Target, the bacterial RNA-binding protein KhpA: MKDLLYAIAAGLVEDKSAINITEDEPDEEGVIVFHLNVAPDDMGRVIGKQGRIAKALRTIMRAGAAKKDQKVSVTIE

Starting nanobody binder, numbered sequentially along its chain: QLQLVESGGGLVQAGGSMRLSCAASRNTRYYEVGWHRQAPGKQRELVAKISDGVTTYADSVKGRFTISRDNTKNTVYLQMNSLKVEDTAVYYCAAEDLLTGVEYWGQGTQVTVSS

In silico complex, binder last:
């Protein structure tokens, strides 16, 4: 799942070198939180108009996780 | 934790105008803030939303309603013009944290349009 999130973020940002992804341990409900850091100037690209990019990113991640029988969440920082 | 408080609802005659306010407990820079409404016996529907100055409207209100944000007051407004009886509903302010995907909802304010 981490590599998928990186691939998505790398397609959206101008500064790939600022991409940093960390993964929490599963919470009490089994949800794994991924923390996506990007350069400040790239925040708007990752979020998108009306949050459409962020919402699509989360949908893709949930679909990929469902194939692995996992629950995931993404926090953009 | 984001808190949302709606105000400005009430009774208005058809063809009239009304302005709703949604006061947020903190700035909403990375939030999508919007108005939803629910008429008795109907499902809740999106009315309008705003994120970073970009707005979206339901077809039923387009050209009559305007959503706007005052970042200095952490407040989102819904200006409703040319009101119709079918606009009668409880109007809810909602915000989605675009960084986390968490949603927040206000308590709602009643808008009643009389003929």
């Amino acid at each position: 799942m981490k590599d998928l999130l990186y691939a998505i973020a790398a397609g959206l940002v101008e500064d790939k070198s600022a991409i940093n992804i960390t993964e929490d341990e599963p919470d009490e409900e089994g949800v794994i939180v991924f923390h996506l850091n990007v350069a400040p100037d790239d925040m708007g690209r990752v979020i998108g108009k009306q949050g459409r990019i962020a919402k699509a990113l989360r949908t893709i991640m949930r679909a990929g996780a469902a194939k692995k029988d996992q629950k995931v969440s993404v926090t953009i920082e | 934790q984001l808190q949302l408080v709606e105000s400005g609802g009430g009774l208005v005659q058809a063809g009239g105008s009304m302005r709703l306010s949604c006061a947020a407990s903190r700035n909403t820079r990375y939030y999508e803030v919007g108005w939803h409404r629910q008429a008795p016996g109907k499902q809740r529907e999106l009315v309008a939303k705003i994120s970073d100055g970009v707005t979206t409207y339901a077809d039923s209100v387009k050209g009559r309603f305007t959503i706007s944000r005052d970042n200095t007051k952490n407040t989102v407004y819904l200006q409703m013009n040319s009101l119709k009886v079918e606009d009668t509903a409880v109007y809810y302010c909602a915000a989605e944290d675009l960084l986390t995907g968490v949603e927040y909802w206000g308590q709602g304010t009643q808008v009643t349009v009389s003929s």

All structures and outcomes here are computed rather than measured, so every effect on binding is a prediction.

## Step 1: Two threonines

The starting design has no reliable pose on the target, so its T56 in CDR2 and T100 in CDR3 have no assignable contacts. What does T56S + T100V do?

Prediction: The variant is about level with the start by the score. It still lacks a settled pose, and the start remains the running best.

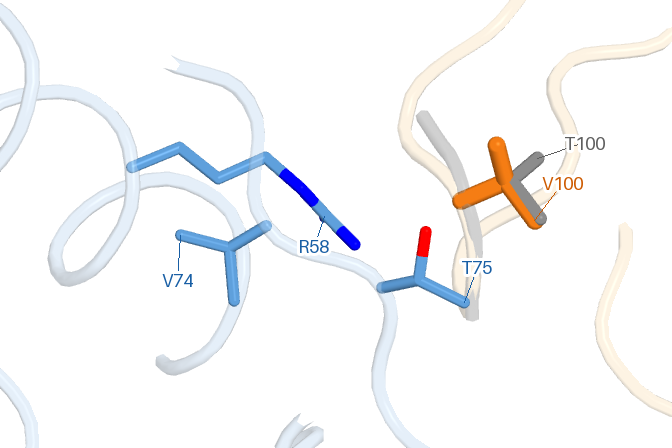
T100V beside target R58, V74 and T75, with the old side chain gray, the new one orange and target residues blue. Only one of the repeated predictions is pictured each time, with dashes for its possible hydrogen bonds; the text goes by what most predictions agree on, which may be fewer bonds.

## Step 2: Positions 51 and 99

Binder S51 in CDR2 and L99 in CDR3 likewise have no known partners. How does S51R + L99I compare with the start?

Prediction: It is inferior by the score, and neither change is kept. No dependable pose emerges, so contacts cannot explain the drop.

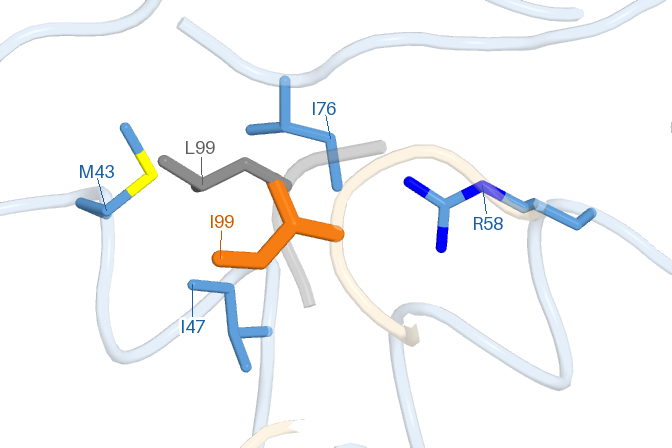
L99I near target M43, I47, R58 and I76.

## Step 3: Charges in CDR3

L99R + G101D puts opposite charges at two CDR3 positions with no established contacts. What follows?

Prediction: The variant is superior by the score and becomes the running best. A pose now appears. Binder R99 lies against target M43, while its backbone hydrogen-bonds to target R58 and to the backbone of target I76, in a strand. Binder D101 rests on target R58 and forms a salt bridge with target R62. An acid plausibly suits these two arginines, though neither change can be credited alone.

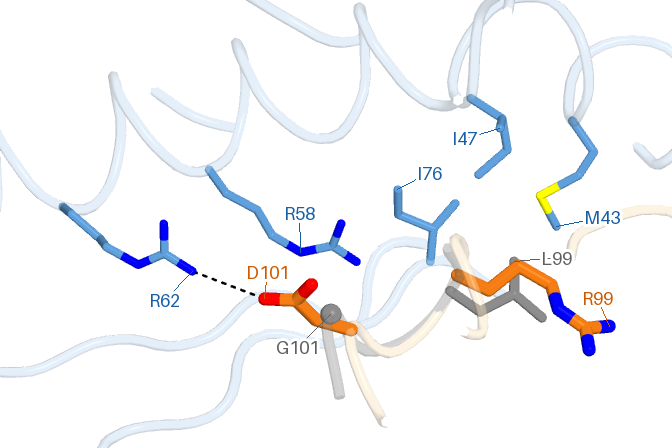
L99R + G101D with target M43, I47, R58, R62 and I76.

## Step 4: Two basic side chains

Binder S51 touches target Q50, and binder D101 engages target R58 and R62. How does S51R + D101K fare?

Prediction: By the score it is far inferior, and it is discarded. The pose becomes uncertain. Lysine may be repelled by the target's arginines, and arginine at 51 may crowd the target's Q50 loop.

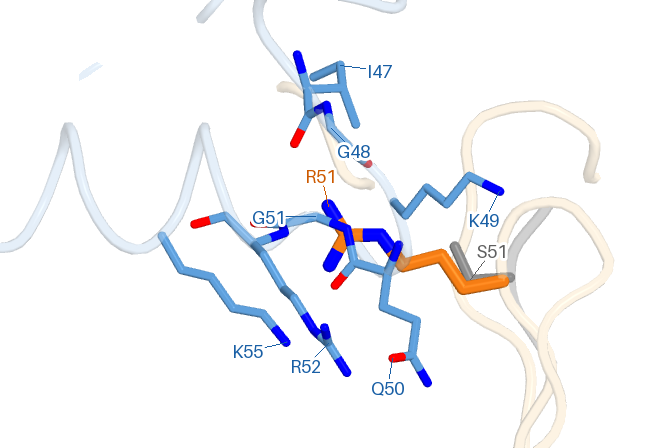
S51R, laid onto the earlier design's pose, near target K49, Q50, R52 and K55.

## Step 5: Two aromatics and a shorter acid

In CDR2, binder V54 touches target Q50. In CDR3, E96 forms a salt bridge with target K55, and L98 sits against target I47 and G51, its backbone bonded to target R58. What comes of V54Y + E96D + L98F?

Prediction: This set is superior by the score, and all three changes carry forward. Binder Y54 reaches target K49 as well as Q50. Binder F98 keeps the leucine's contacts and adds target Q50. Binder D96 has no lasting contact, S51 loses its packing on target Q50, and D101 loses its bridge to target R62. Broader packing on the target's loop may outweigh the lost salt bridges, but the separate contributions are unknown.

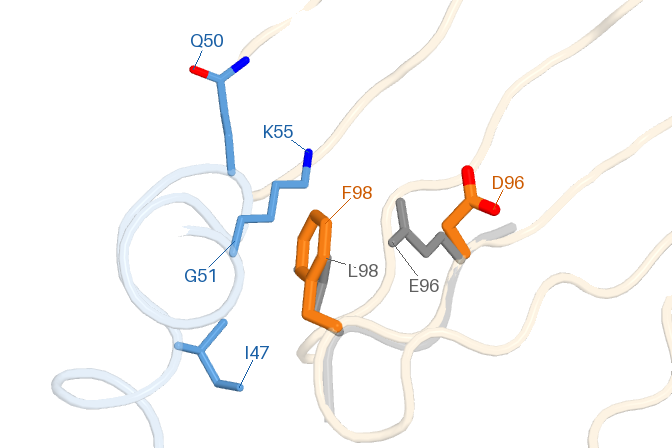
L98F + E96D with target I47, Q50, G51 and K55.

## Step 6: Positions 51 and 98

Binder S51 now only grazes target Q50, while binder F98 covers target I47, Q50 and G51. What is the effect of S51N + F98V?

Prediction: The result is far inferior by the score, so the running best stands. The binder can no longer be placed reliably. Valine is probably too short to cover the surface under the ring, although asparagine may share the blame.

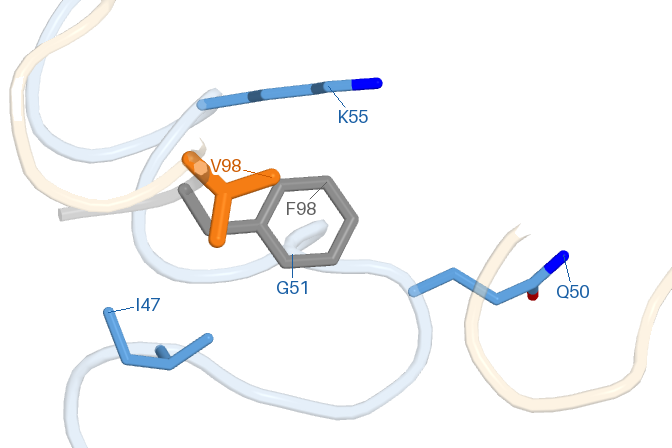
F98V with target I47, Q50, G51 and K55.

## Step 7: One change in each CDR

Binder Y30, in CDR1, lies on the target's helical M43, G44 and I47. Binder S51 brushes target Q50, and binder D101 rests on target R58. How does Y30L + S51R + D101P compare?

Prediction: It is far inferior by the score and is dropped. With no trustworthy pose, the cause is open: leucine removes a ring, arginine adds bulk and positive charge, and proline removes an acid while constraining CDR3.

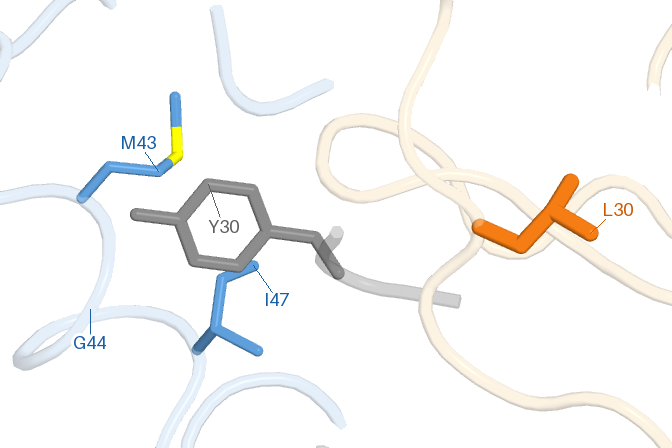
Y30L, laid onto the earlier design's pose, with target M43, G44 and I47.

## Step 8: Larger rings in CDR3

Binder F98 contacts target I47, Q50 and G51, and binder T100 just reaches target R58 and T75. What does F98W + T100Y bring?

Prediction: The pair is far inferior by the score and is not adopted. No clear pose survives. Tryptophan may exceed the room available at 98, or tyrosine may crowd the target's strand.

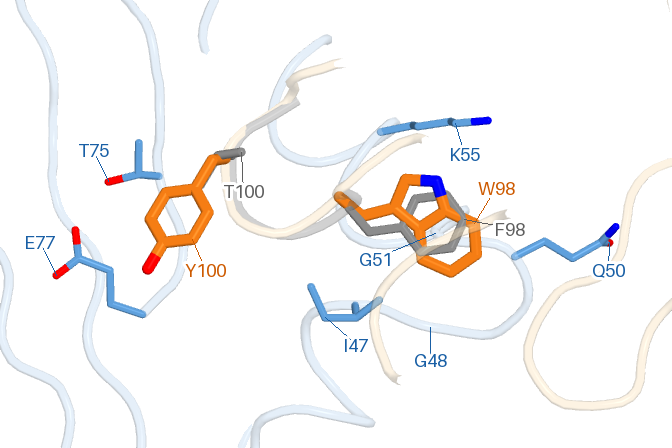
F98W + T100Y near target I47, Q50, K55, T75 and E77.

## Step 9: Positions 30 and 98

Binder Y30 and F98 share target I47, with the former also on target M43 and G44 and the latter on target Q50 and G51. Where does Y30F + F98M land?

Prediction: Far inferior by the score, it leaves the running best in place. Both new residues are hydrophobic, yet the pose is unresolved. The tyrosine hydroxyl, the flat ring at 98, or both may matter.

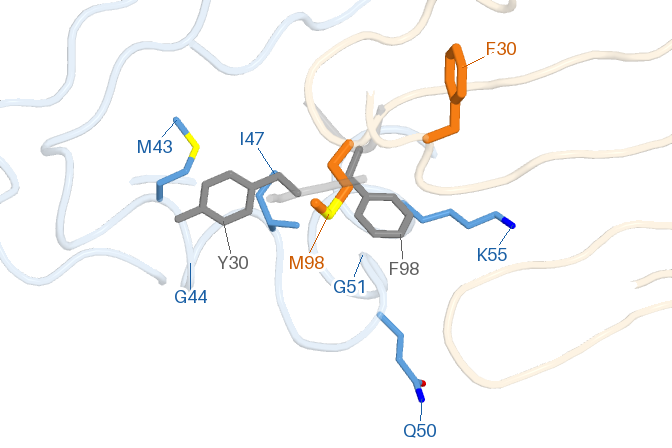
Y30F + F98M with target M43, G44, I47, Q50 and G51.

## Step 10: Two charges made neutral

Binder D52, in CDR2, skims target G48, K49 and Q50. Binder R99 touches target M43 and bonds through its backbone to target R58 and I76. What happens with D52S + R99M?

Prediction: By the score the variant is far inferior, and it is set aside. Binder S52 has no persistent contact, while M99 keeps the arginine's interactions and adds packing on target I76. The contacts thus explain little. One possibility is that the acid at 52 attracts target K49 even without close contact.

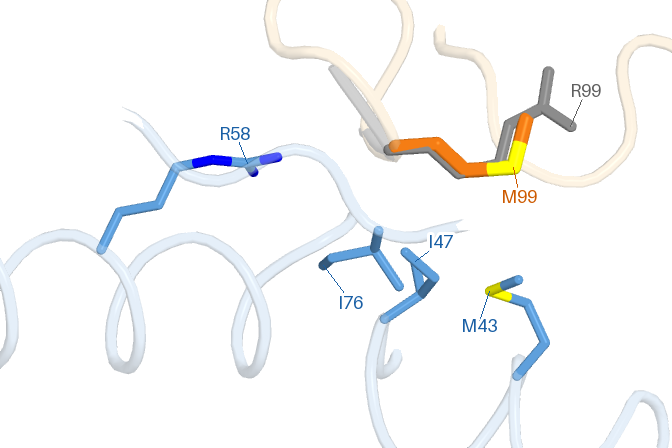
R99M with target M43, I47, R58 and I76.

## Step 11: Positions 52, 54 and 99

Binder D52 lightly touches the target's loop, Y54 lies on that loop's K49 and Q50, and binder R99 engages target M43, R58 and I76. How does D52Q + Y54L + R99I do?

Prediction: It is far inferior by the score, and nothing carries forward. There is no firm pose to inspect. Either lost charge could matter, as could the different shapes at 54 and 99.

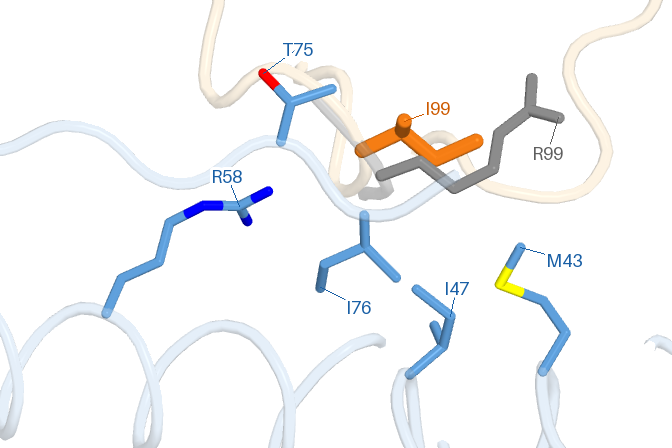
R99I with target M43, I47, R58, T75 and I76.

## Step 12: Moving the ring

Binder S51 grazes target Q50, binder F98 covers target I47, Q50 and G51, and binder R99 meets target M43, R58 and I76. What results from S51H + F98Q + R99F?

Prediction: The combination is far inferior by the score and is rejected. The binder adopts a different pose. Its H51 touches and hydrogen-bonds to target R58, its Q98 bonds to target R62 and S73, and its F99 lies on target V31 and K71. These contacts apparently do not make up for the earlier arrangement.

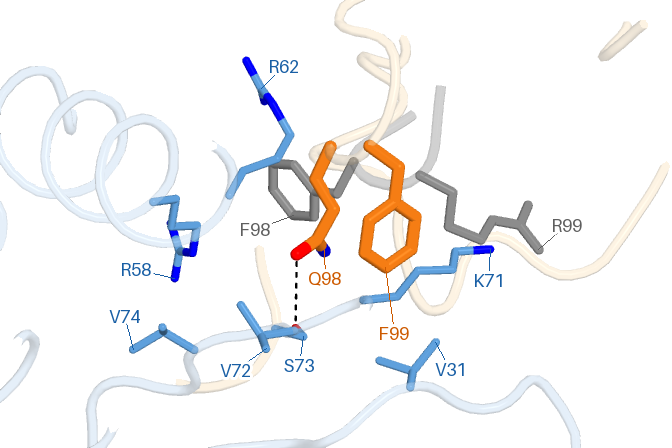
F98Q + R99F, with the old binder laid onto the new pose, near target V31, R58, R62, K71 and S73.

## Step 13: Positions 30 and 101

Binder Y30 covers target M43, G44 and I47, and binder D101 leans on target R58. What does Y30V + D101W yield?

Prediction: The running best holds, as the variant is far inferior by the score. Its placement is uncertain. Valine may leave the target's helix uncovered, while tryptophan puts bulk where an acid faced basic residues.

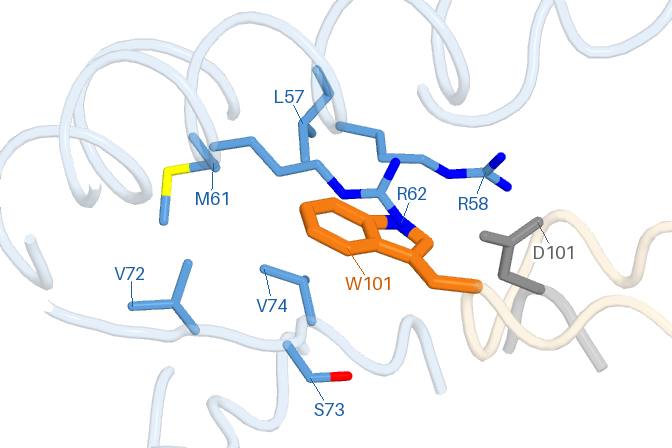
D101W near target L57, R58, M61, R62 and V74.

## Step 14: Aliphatic residues in CDR2

Binder S51 makes only glancing contact with target Q50, and binder Y54 lies against target K49 and Q50. How does S51A + Y54I compare?

Prediction: Superior by the score, it becomes the running best. Binder A51 and I54 both pack against target Q50. The unchanged binder D52 now rests on target K49 and hydrogen-bonds to the backbone of target Q50. Together, the smaller side chains may let CDR2 settle closer to this loop.

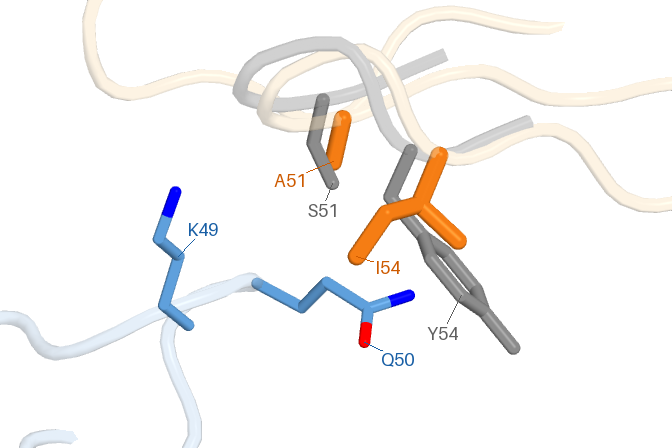
S51A + Y54I with target K49 and Q50.

## Step 15: Positions 51, 98 and 100

Binder A51 touches target Q50, and binder F98 now covers target I47, Q50, G51 and K55. Binder T100 brushes target R58, V74 and T75. What follows from A51G + F98E + T100I?

Prediction: This variant is far inferior by the score and is not kept. It has no well-defined pose. Despite the nearby target K55, glutamate is probably a poor substitute for a ring on nonpolar surface, though the other changes may contribute.

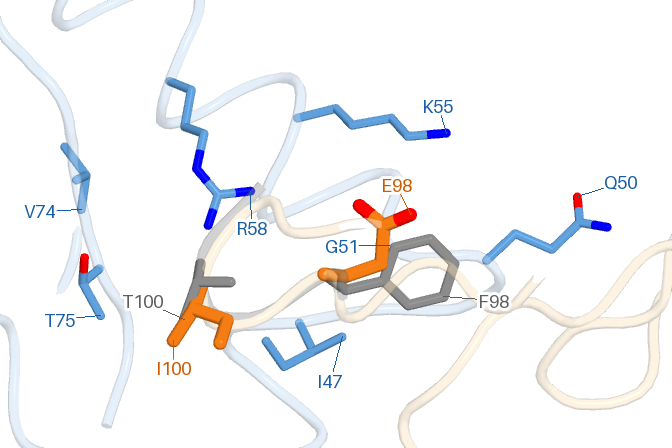
F98E + T100I near target I47, Q50, K55, R58 and T75.

## Step 16: Two amides

Binder A51 sits against target Q50, while binder D52 touches target K49 and bonds to the target's Q50 backbone. What does A51N + D52Q do?

Prediction: By the score it is inferior, so the running best is unchanged. Binder N51 packs against target Q50 and makes its own hydrogen bond to that backbone, but binder Q52 scarcely reaches target K49. The replacement bond seems not to compensate for losing a short acid beside the lysine.

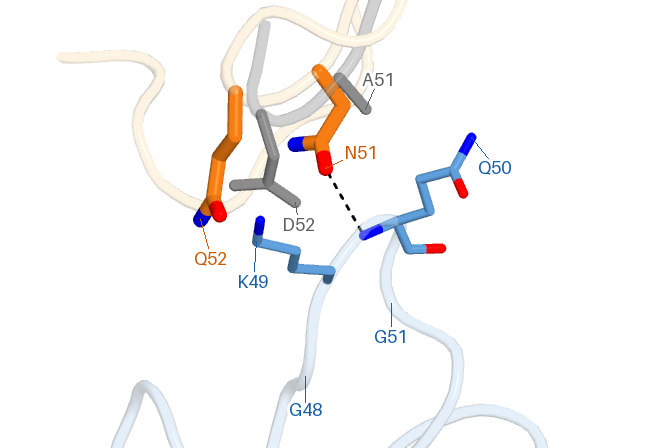
A51N + D52Q with target G48, K49, Q50 and G51.

## Step 17: Positions 55 and 102

Neither binder T55 in CDR2 nor V102 in CDR3 contacts the target consistently. How does T55P + V102R fare?

Prediction: The two designs are roughly tied by the score, and the running best stays. Neither new residue gains a lasting contact, which probably explains why such different chemistry is tolerated.

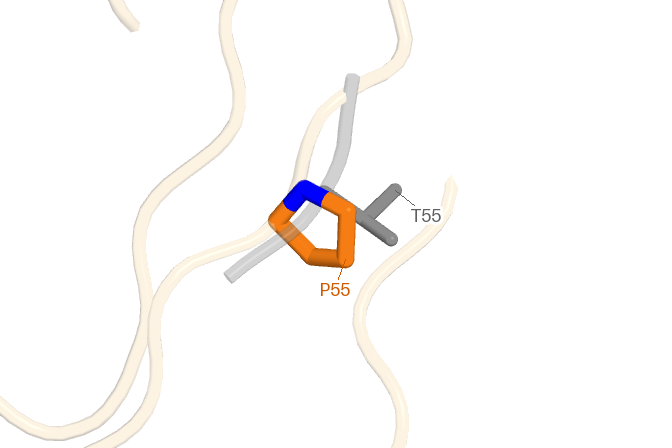
T55P, with no target residue close enough to be drawn.

## Step 18: Valine and isoleucine

Binder V33 in CDR1 has no regular target partner, while binder I54 touches target Q50. What is the effect of V33I + I54V?

Prediction: The variant is about even by the score and is not carried forward. Binder I33 makes no stable contact, and V54 still meets target Q50, suggesting that either branched side chain suffices there.

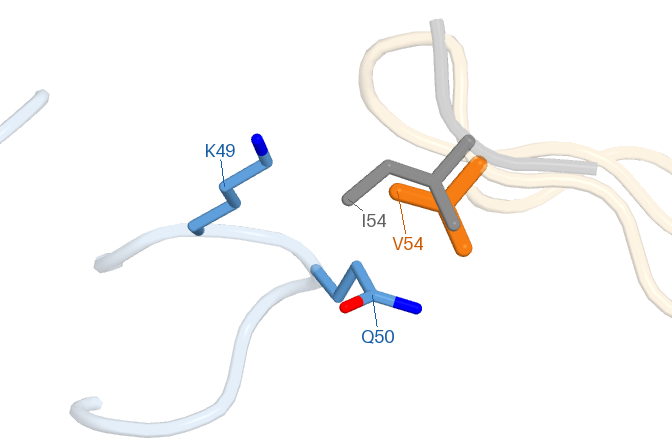
I54V with target K49 and Q50.

## Step 19: Positions 99 and 101

Binder R99 lies on target M43 and I47, with backbone bonds to target R58 and I76, and binder D101 rests on target R58. What happens when R99L + G101 is restored through R99L + D101G?

Prediction: The reversion is far inferior by the score and is discarded. Binder L99 keeps both backbone bonds and packs against target I47 and I76, but leaves target M43. Binder G101 hardly touches target R58. Since the backbone bonds persist, the loss likely comes from one or both side chains.

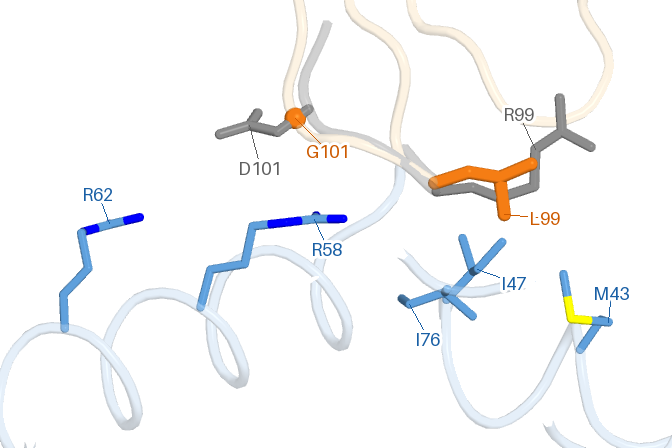
R99L + D101G with target M43, I47, R58, R62 and I76.

## What the predictions favor

The overall best design comes from step 14: QLQLVESGGGLVQAGGSMRLSCAASRNTRYYEVGWHRQAPGKQRELVAKIADGITTYADSVKGRFTISRDNTKNTVYLQMNSLKVEDTAVYYCAADDFRTDVEYWGQGTQVTVSS

It carries S51A + V54I + E96D + L98F + L99R + G101D and is far superior to the start by the score. Its interface is predicted with moderate confidence.

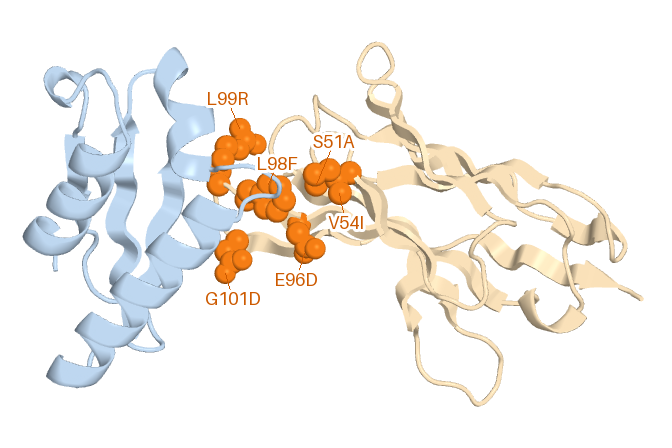
The whole final complex, with the target pale blue, the binder pale orange and side chains that differ from the start as orange spheres.

Every step combines changes, so preferences at single positions are inferences. In CDR3, the predictions favor phenylalanine at 98 against target I47, Q50, G51 and K55. They also favor arginine at 99 paired with aspartate at 101, the first on target M43 and I47 and the second on target R58. The binder's backbone at 98 and 99 bonds to target R58, and at 99 also to the target's strand at I76. In CDR1, they favor keeping tyrosine at 30 over target M43 and I47.

In CDR2, the favored pattern is alanine at 51 and isoleucine or valine at 54 against target Q50, with aspartate at 52 beside target K49. Binder positions 33, 55 and 102 appear tolerant of the changes tried. For predicted binding, the things to avoid are bulky residues at 51, replacing the rings at 30 and 98, and giving up the charged side chains at 52, 99 and 101.